The target is a Brevundimonas type II toxin-antitoxin system RelE/ParE family toxin, or one domain of it: MRQVRWSKEARDAQRDWLDHLEGIDPRLTDRALAENEALSLRAGAGPFRFRPSRWRGLREASLVRWRKIIVFQVLGDEVLIISFYDARQDLTGVQPVPESN

The starting binder is an antibody Fv, numbered sequentially along each chain: VH: EVQLVQSGAEVKKPGASVKVSCKASGYTFTASAMHWVRQAPGQGLEWIGGIDPKDGETKYRRKFQGRVTMTADTSTSTVYMELSSLRSEDTAVYYCTRERNNFGSYRFNYWGQGTLVTVSS VL: DVQVTQSPSSLSASVGDRVTITCRSSQSVTSIRGGYSLSWYLHKPGKAPQLLIYGAEHRASGVPDRFSGSGSGTDFTLTISSLQPEDFATYYCLQLQNLVGTFGQGTKVEIK

The predicted pose of the binder on its target:
Amino acid sequence: MRQVRWSKEARDAQRDWLDHLEGIDPRLTDRALAENEALSLRAGAGPFRFRPSRWRGLREASLVRWRKIIVFQVLGDEVLIISFYDARQDLTGVQPVPESN
Amino acid sequence: EVQLVQSGAEVKKPGASVKVSCKASGYTFTASAMHWVRQAPGQGLEWIGGIDPKDGETKYRRKFQGRVTMTADTSTSTVYMELSSLRSEDTAVYYCTRERNNFGSYRFNYWGQGTLVTVSS
Amino acid sequence: DVQVTQSPSSLSASVGDRVTITCRSSQSVTSIRGGYSLSWYLHKPGKAPQLLIYGAEHRASGVPDRFSGSGSGTDFTLTISSLQPEDFATYYCLQLQNLVGTFGQGTKVEIK
Repeated sequence: MRQVRWSKEARDAQRDWLDHLEGIDPRLTDRALAENEALSLRAGAGPFRFRPSRWRGLREASLVRWRKIIVFQVLGDEVLIISFYDARQDLTGVQPVPESN
Repeated sequence: EVQLVQSGAEVKKPGASVKVSCKASGYTFTASAMHWVRQAPGQGLEWIGGIDPKDGETKYRRKFQGRVTMTADTSTSTVYMELSSLRSEDTAVYYCTRERNNFGSYRFNYWGQGTLVTVSS
Repeated sequence: DVQVTQSPSSLSASVGDRVTITCRSSQSVTSIRGGYSLSWYLHKPGKAPQLLIYGAEHRASGVPDRFSGSGSGTDFTLTISSLQPEDFATYYCLQLQNLVGTFGQGTKVEIK
């Protein structure tokens, strides 16, 4: 099982979203946190079971209930989540920035 | 709308025990830990302990170990703090507060109204 | 056990002043995701404490932008850029992790 780590960009996007949910209904936040954690653990356990993303060398996973997508890379014995975005977002011209070892 | 509603003020004699309740609503009770914090007159905020209502795990500040017991009742969404062998210096306002954890960014984002416990002869 | 030390214990200031309060932890407060498990609170007599800053630098909802947090490792700072009349209060930092909380001793900000 690989350790899962989050980039600052991905953490900031997730934090903003969760704070927004908290302002609406803390029970939505509770559910979102549980689903995010479950998805992160699955990515660490079997990262190559997830679909390739539109960007070469990256994989992605969906939080379908929330229309959110995480984009991640495998770095040795880690999984790095590098992007967190809305599934309806226009990503033309967007380039997630992978980390190098 | 998260609400933490605490039981009313208590007046106790030294050596007695007090049990303060904190009824939670507006969130998934077992999704967050609950903590107790007090402030005695002229003193700062003092963390007493915390409880995870999912499995009942507790942690207490060392100075309260042996005198404090925290319990959670998931059927009523209520946390209890019992403090025994009361002394005059236990006179304080006692707060329950909800821990929010966004993947390691822990904080107390909701607080009860406070319960005044007065210990006097 | 984690120890948390605030500085100063008290200060006197005027409306409009820039105020800086520091917090030092005996251990690094880095979270699992690489953030910091350090938060700041405002407390006035007769009221419950109010969350100002969490994750060392993130303002809580509804907190005015004159409040900012910074720091890393073991050293953290709360800054009030222009002190307002409602800001005279006692401020606390908190390290919270693994079901265990540790407050700093508090910093009382008084009117000069």

The site is mostly helical. The heavy chain faces the target's acidic Glu22 and Asp30, while the light chain meets its Trp6, Arg11 and Arg15. Every structure and binding effect described here is predicted by computation, not measured.

The first variant is heavy G26E/R98N. Gly26, in CDR-H1, grazes target residues 25 to 27, and Arg98, in CDR-H3, forms salt bridges with target Glu22 and Asp30. The variant ranks far worse than the start and yields no reliable pose. Removing a positive charge and adding a negative one probably suits this acidic patch poorly, though neither replacement is isolated.

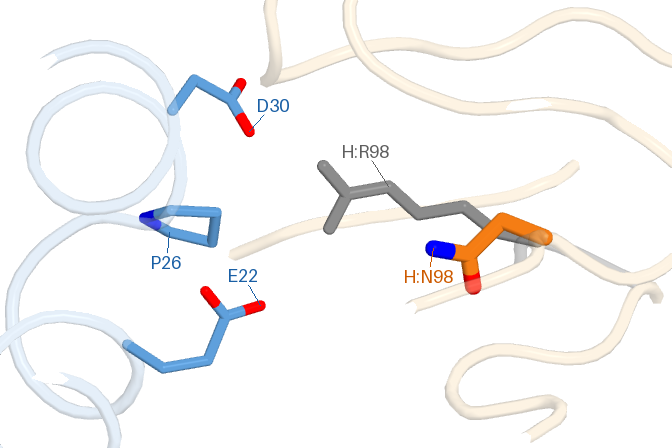
Heavy R98N overlaid on the earlier pose, with the old side chain gray, the new one orange, and target Glu22, Pro26 and Asp30 blue. Here and below, any dashes link polar atoms that lie close in one sampled model; some don't hold up in repeat predictions, and the text doesn't count them.

Light R33Y changes a CDR-L1 arginine that rests against target Trp6, makes a backbone hydrogen bond with Arg11 and pairs with Glu37. Predicted affinity increases, making this the running best. Tyrosine gives up the salt bridge, keeps the other contacts and adds a backbone-to-backbone hydrogen bond with Trp6, suggesting a closer fit there.

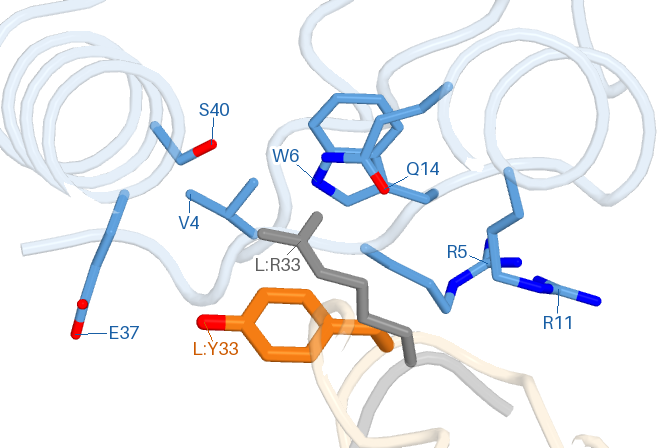
Light R33Y beside target Trp6, Arg11 and Glu37.

Heavy Y27T shortens a CDR-H1 residue that skims target Pro26, Arg27 and Asp30. The ranking hardly moves, so tyrosine stays. Threonine hydrogen-bonds to Asp30, but that gain may be offset as heavy Arg98 lets go of target Glu22, and heavy Arg100 of target Leu33.

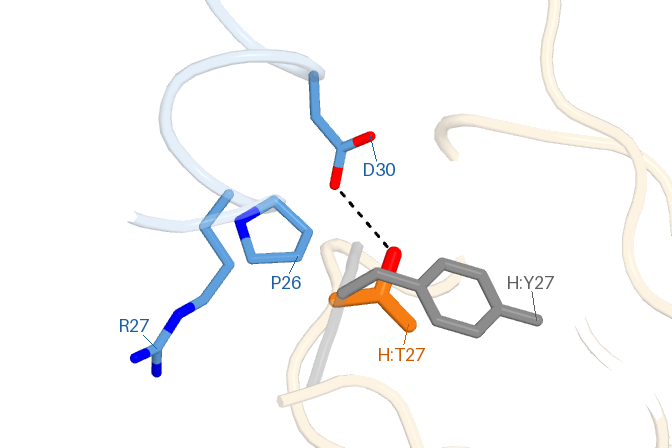
Heavy Y27T near target Pro26, Arg27 and Asp30.

Heavy T28N/A31R alters two CDR-H1 residues lying against target Asp30, which Thr28 also holds through backbone and side-chain hydrogen bonds. Predicted affinity decreases sharply, and the complex cannot be modelled with confidence. Larger side chains may crowd the aspartate, although their separate effects are unknown.

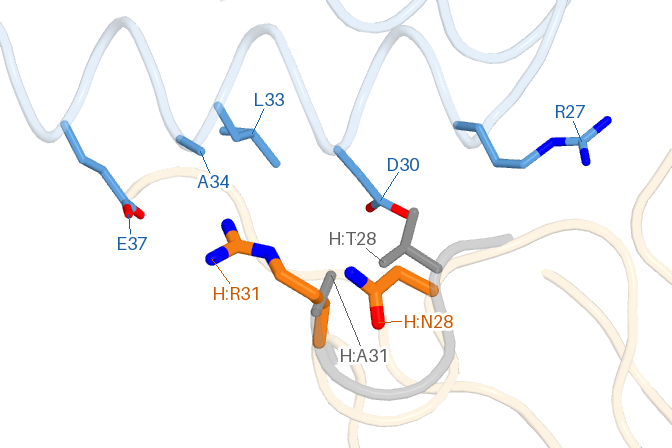
Heavy T28N/A31R with target Arg27, Asp30, Leu33 and Glu37.

Heavy T28R replaces the same Asp30-binding threonine alone. This ranks far worse than the running best, again without a dependable pose. An opposite charge nearby is apparently no substitute for a short side chain with well-placed hydrogen bonds, and target Arg27 may repel the arginine.

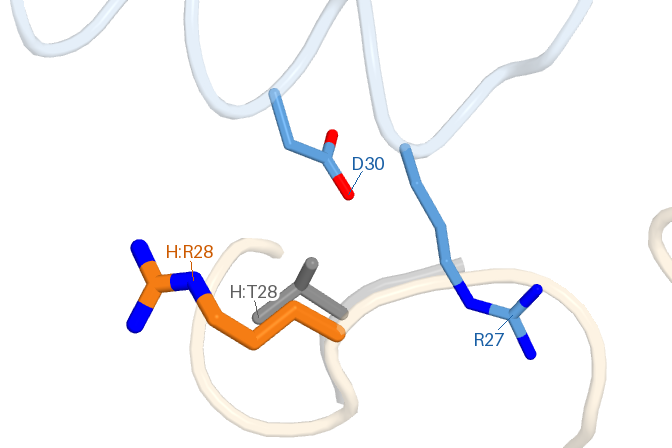
Heavy T28R beside target Arg27 and Asp30.

The next variant combines heavy F103Y with light E57K. Phe103, in CDR-H3, sits against target Trp6, Gln14, Asn36 and Glu37. Glu57, in CDR-L2, pairs with target Lys8 while lying near the like-charged Asp12. The result is a large decrease in predicted affinity, with no trustworthy pose. The added hydroxyl may fit badly, the lysine may repel Lys8, or both.

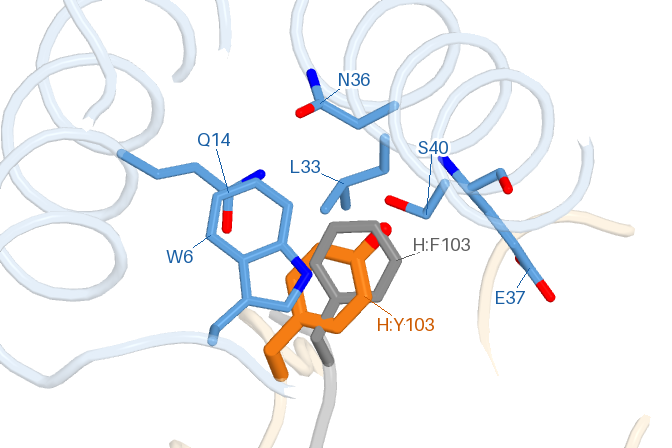
Heavy F103Y among target Trp6, Gln14, Asn36 and Glu37.

Heavy N109Y enlarges a CDR-H3 residue in marginal contact with target Glu22. It ranks level with the running best and is not kept. The tyrosine finds no steady partner, while heavy Arg98 loses target Glu22 and heavy Arg100 loses target Leu33, so those contacts seem to contribute little here.

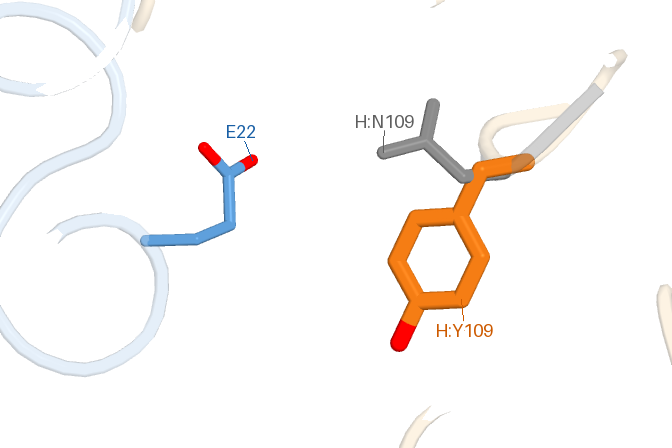
Heavy N109Y near target Glu22.

Heavy R107K exchanges the CDR-H3 arginine that pairs with target Asp19. Predicted affinity is essentially unchanged, and arginine is retained. Lysine makes the same salt bridge, which suggests that either positive side chain serves.

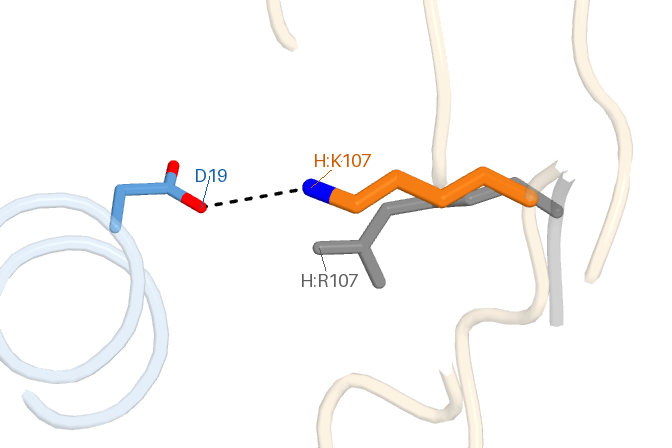
Heavy R107K beside target Asp19.

In heavy R100Y, the outgoing CDR-H3 arginine bridges target Glu22 and Asp30 and lies along Thr29 and Leu33. The variant ranks far worse, and its placement is uncertain. Arginine offers both a long stem for packing and a charged tip, and a neutral ring presumably cannot do both jobs.

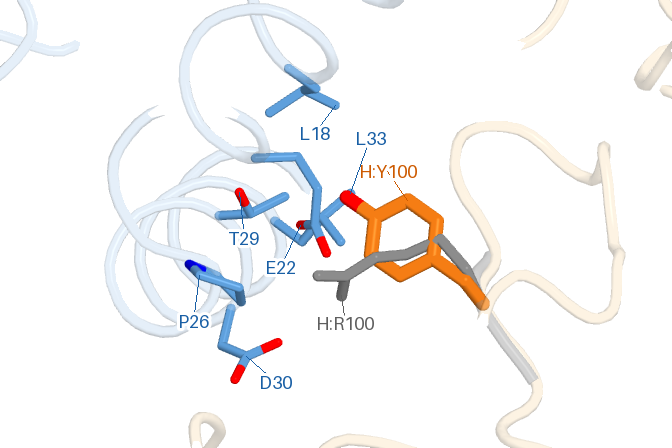
Heavy R100Y overlaid on the earlier pose, with target Glu22, Thr29, Asp30 and Leu33.

Light G35E/Y54E introduces two acids. Gly35, in CDR-L1, only brushes target Arg11, while framework Tyr54 leans on target Arg15 and hydrogen-bonds to Asp19. The pair ranks better and joins light R33Y in the running best. Glu35 lies against Arg11 and forms salt bridges with both arginines, despite nearby target Asp12, and Glu54 also pairs with Arg15. Elsewhere, heavy Asn102 gains a hydrogen bond to target Gln14, and heavy Phe103 reaches Arg11. Charge complementarity is the likely reason, but the credit cannot be divided.

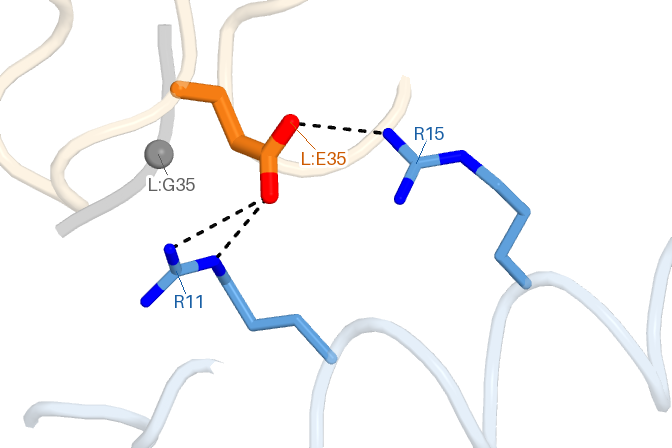
Light G35E with target Arg11 and Arg15.

Heavy Y27F removes the hydroxyl from the tyrosine bordering target Pro26, Arg27 and Asp30. Predicted affinity increases, and the replacement is carried forward. Phenylalanine touches the same residues just as lightly, so the contacts do not explain the gain.

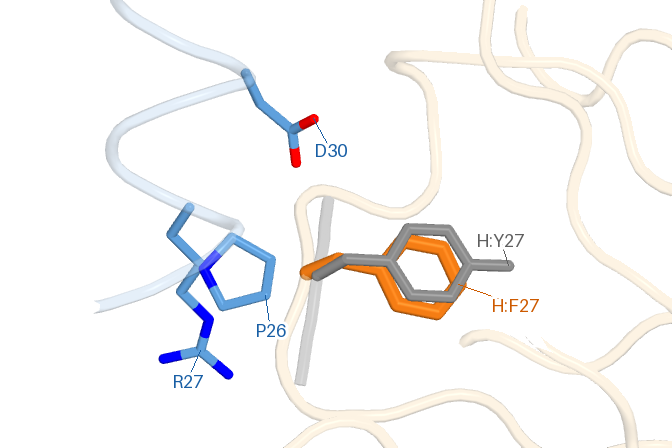
Heavy Y27F near target Pro26, Arg27 and Asp30.

Light H58E replaces a CDR-L2 histidine that rests on target Arg15 and hydrogen-bonds to it. This variant ranks worse. Glu58 forms salt bridges with target Lys8 and Arg15, but it sits near Asp12, and light Glu54 and Glu57 lose their own bridges. The extra acid appears to compete for partners that are already engaged.

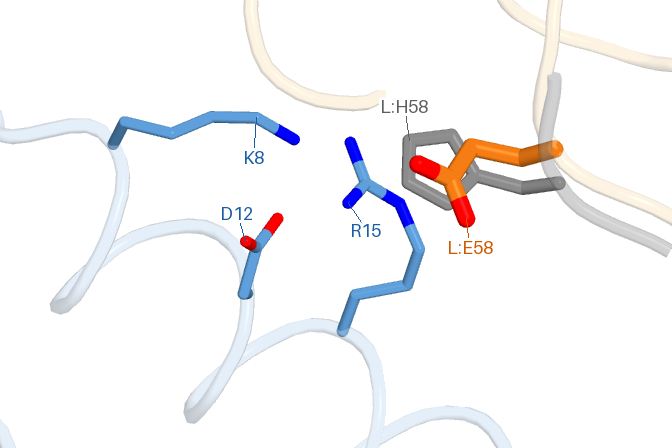
Light H58E among target Lys8, Asp12 and Arg15.

Heavy G26Q/N101L changes two residues with only glancing contacts: Gly26 with target residues 25 to 27, and CDR-H3 Asn101 with target Leu33. Predicted affinity decreases greatly. Both new side chains remain peripheral, but heavy Asn102 switches from target Gln14 to Glu37, and heavy Phe103 from target Arg11 to Leu33. Altered loop shape, from either replacement or both, is a plausible cause.

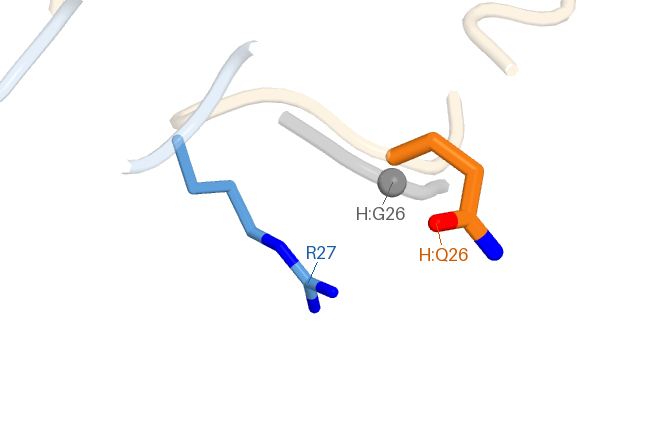
Heavy G26Q beside target Arg27.

Heavy S105P places proline where a CDR-H3 serine just reaches target Arg15. It ranks far worse than the running best. Proline's own contact is equally faint, yet heavy Asn102 loses target Gln14, and heavy Phe103 leaves target Trp6 and Arg11 for Glu37. Proline's restricted backbone probably reshapes the loop.

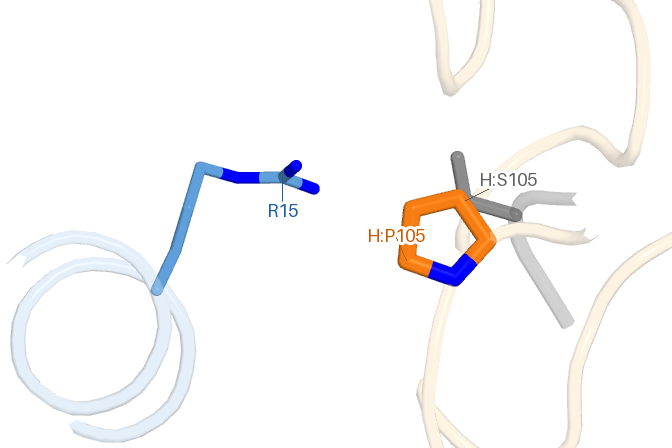
Heavy S105P near target Arg15.

Heavy N109W returns to the asparagine at the edge of target Glu22. Predicted affinity decreases, even though tryptophan now presses against that glutamate. Since tyrosine is tolerated here without steady contact, the cost may come from shielding the acid from water.

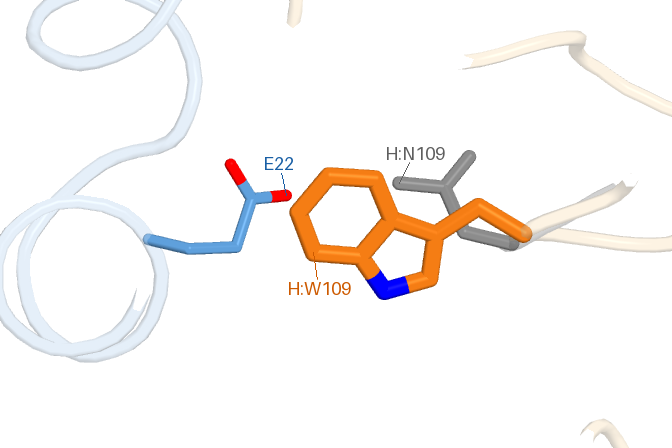
Heavy N109W beside target Glu22.

Heavy N102V replaces the CDR-H3 asparagine that hydrogen-bonds to target Gln14 and touches Leu33. The ranking is about the same, and asparagine stays. Valine settles against target Leu18 instead, a hydrophobic contact that may make up for those lost.

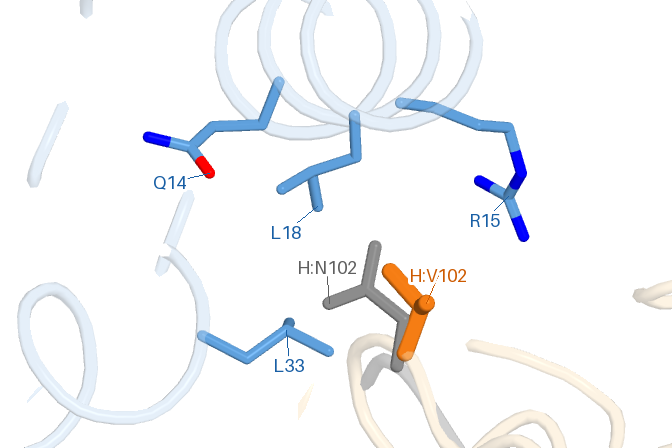
Heavy N102V with target Gln14, Leu18 and Leu33.

Heavy F103V comes paired with light E57W. In the running best, Phe103 nestles against target Trp6, Arg11 and Gln14, and Glu57 bridges to target Lys8. The variant ranks far worse. Valine contacts target Leu33 instead, tryptophan makes no lasting contact, and light Tyr33 and heavy Asn102 lose their hydrogen bonds to the target. Lost ring packing and lost charge pairing could each contribute.

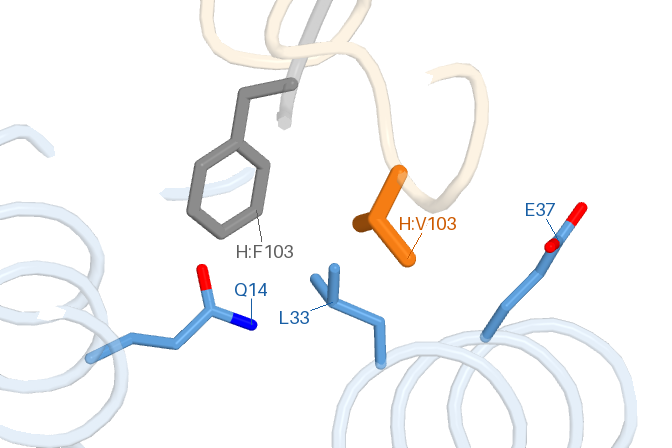
Heavy F103V, with the old binder overlaid on the new pose, near target Gln14, Leu33 and Glu37.

The overall best design carries heavy Y27F and light R33Y/G35E/Y54E. It ranks far better than the start, and its interface is predicted with moderate confidence.

Its sequence is: VH: EVQLVQSGAEVKKPGASVKVSCKASGFTFTASAMHWVRQAPGQGLEWIGGIDPKDGETKYRRKFQGRVTMTADTSTSTVYMELSSLRSEDTAVYYCTRERNNFGSYRFNYWGQGTLVTVSS VL: DVQVTQSPSSLSASVGDRVTITCRSSQSVTSIYGEYSLSWYLHKPGKAPQLLIEGAEHRASGVPDRFSGSGSGTDFTLTISSLQPEDFATYYCLQLQNLVGTFGQGTKVEIK

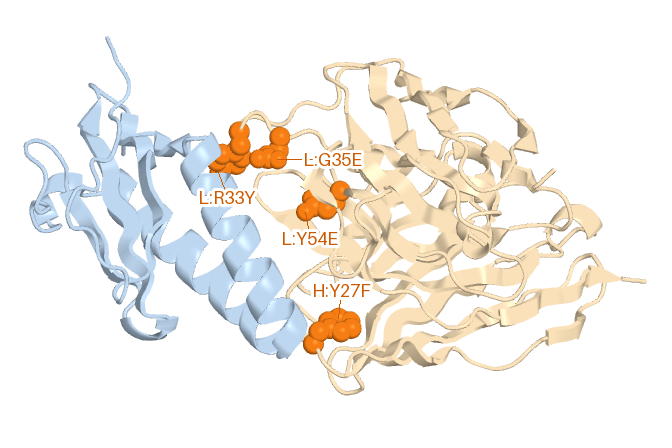
The whole final complex, with the target pale blue, the binder pale orange and the side chains that differ from the start as orange spheres.

The predictions favor a binder that answers each charged patch of this target separately. Around target Glu22 and Asp30, they favor arginine at heavy 100 and the small, hydrogen-bonding threonine at heavy 28, probably supported by heavy Arg98. Nearby, heavy 27 does best as phenylalanine. Target Asp19 accepts either arginine or lysine at heavy 107. Opposite target Lys8, Arg11 and Arg15, the preferred arrangement is glutamates at light 35 and 54 together, probably another at 57, and histidine at 58. Target Trp6 is best met by aromatic rings: light Tyr33 and, judging from paired replacements only, heavy Phe103.

The same predictions argue against long side chains at heavy 28, a competing acid at light 58, tryptophan at heavy 109, proline at heavy 105, and changing heavy Gly26 and Asn101 together. A residue that scarcely meets the target may still hold its neighbors in place.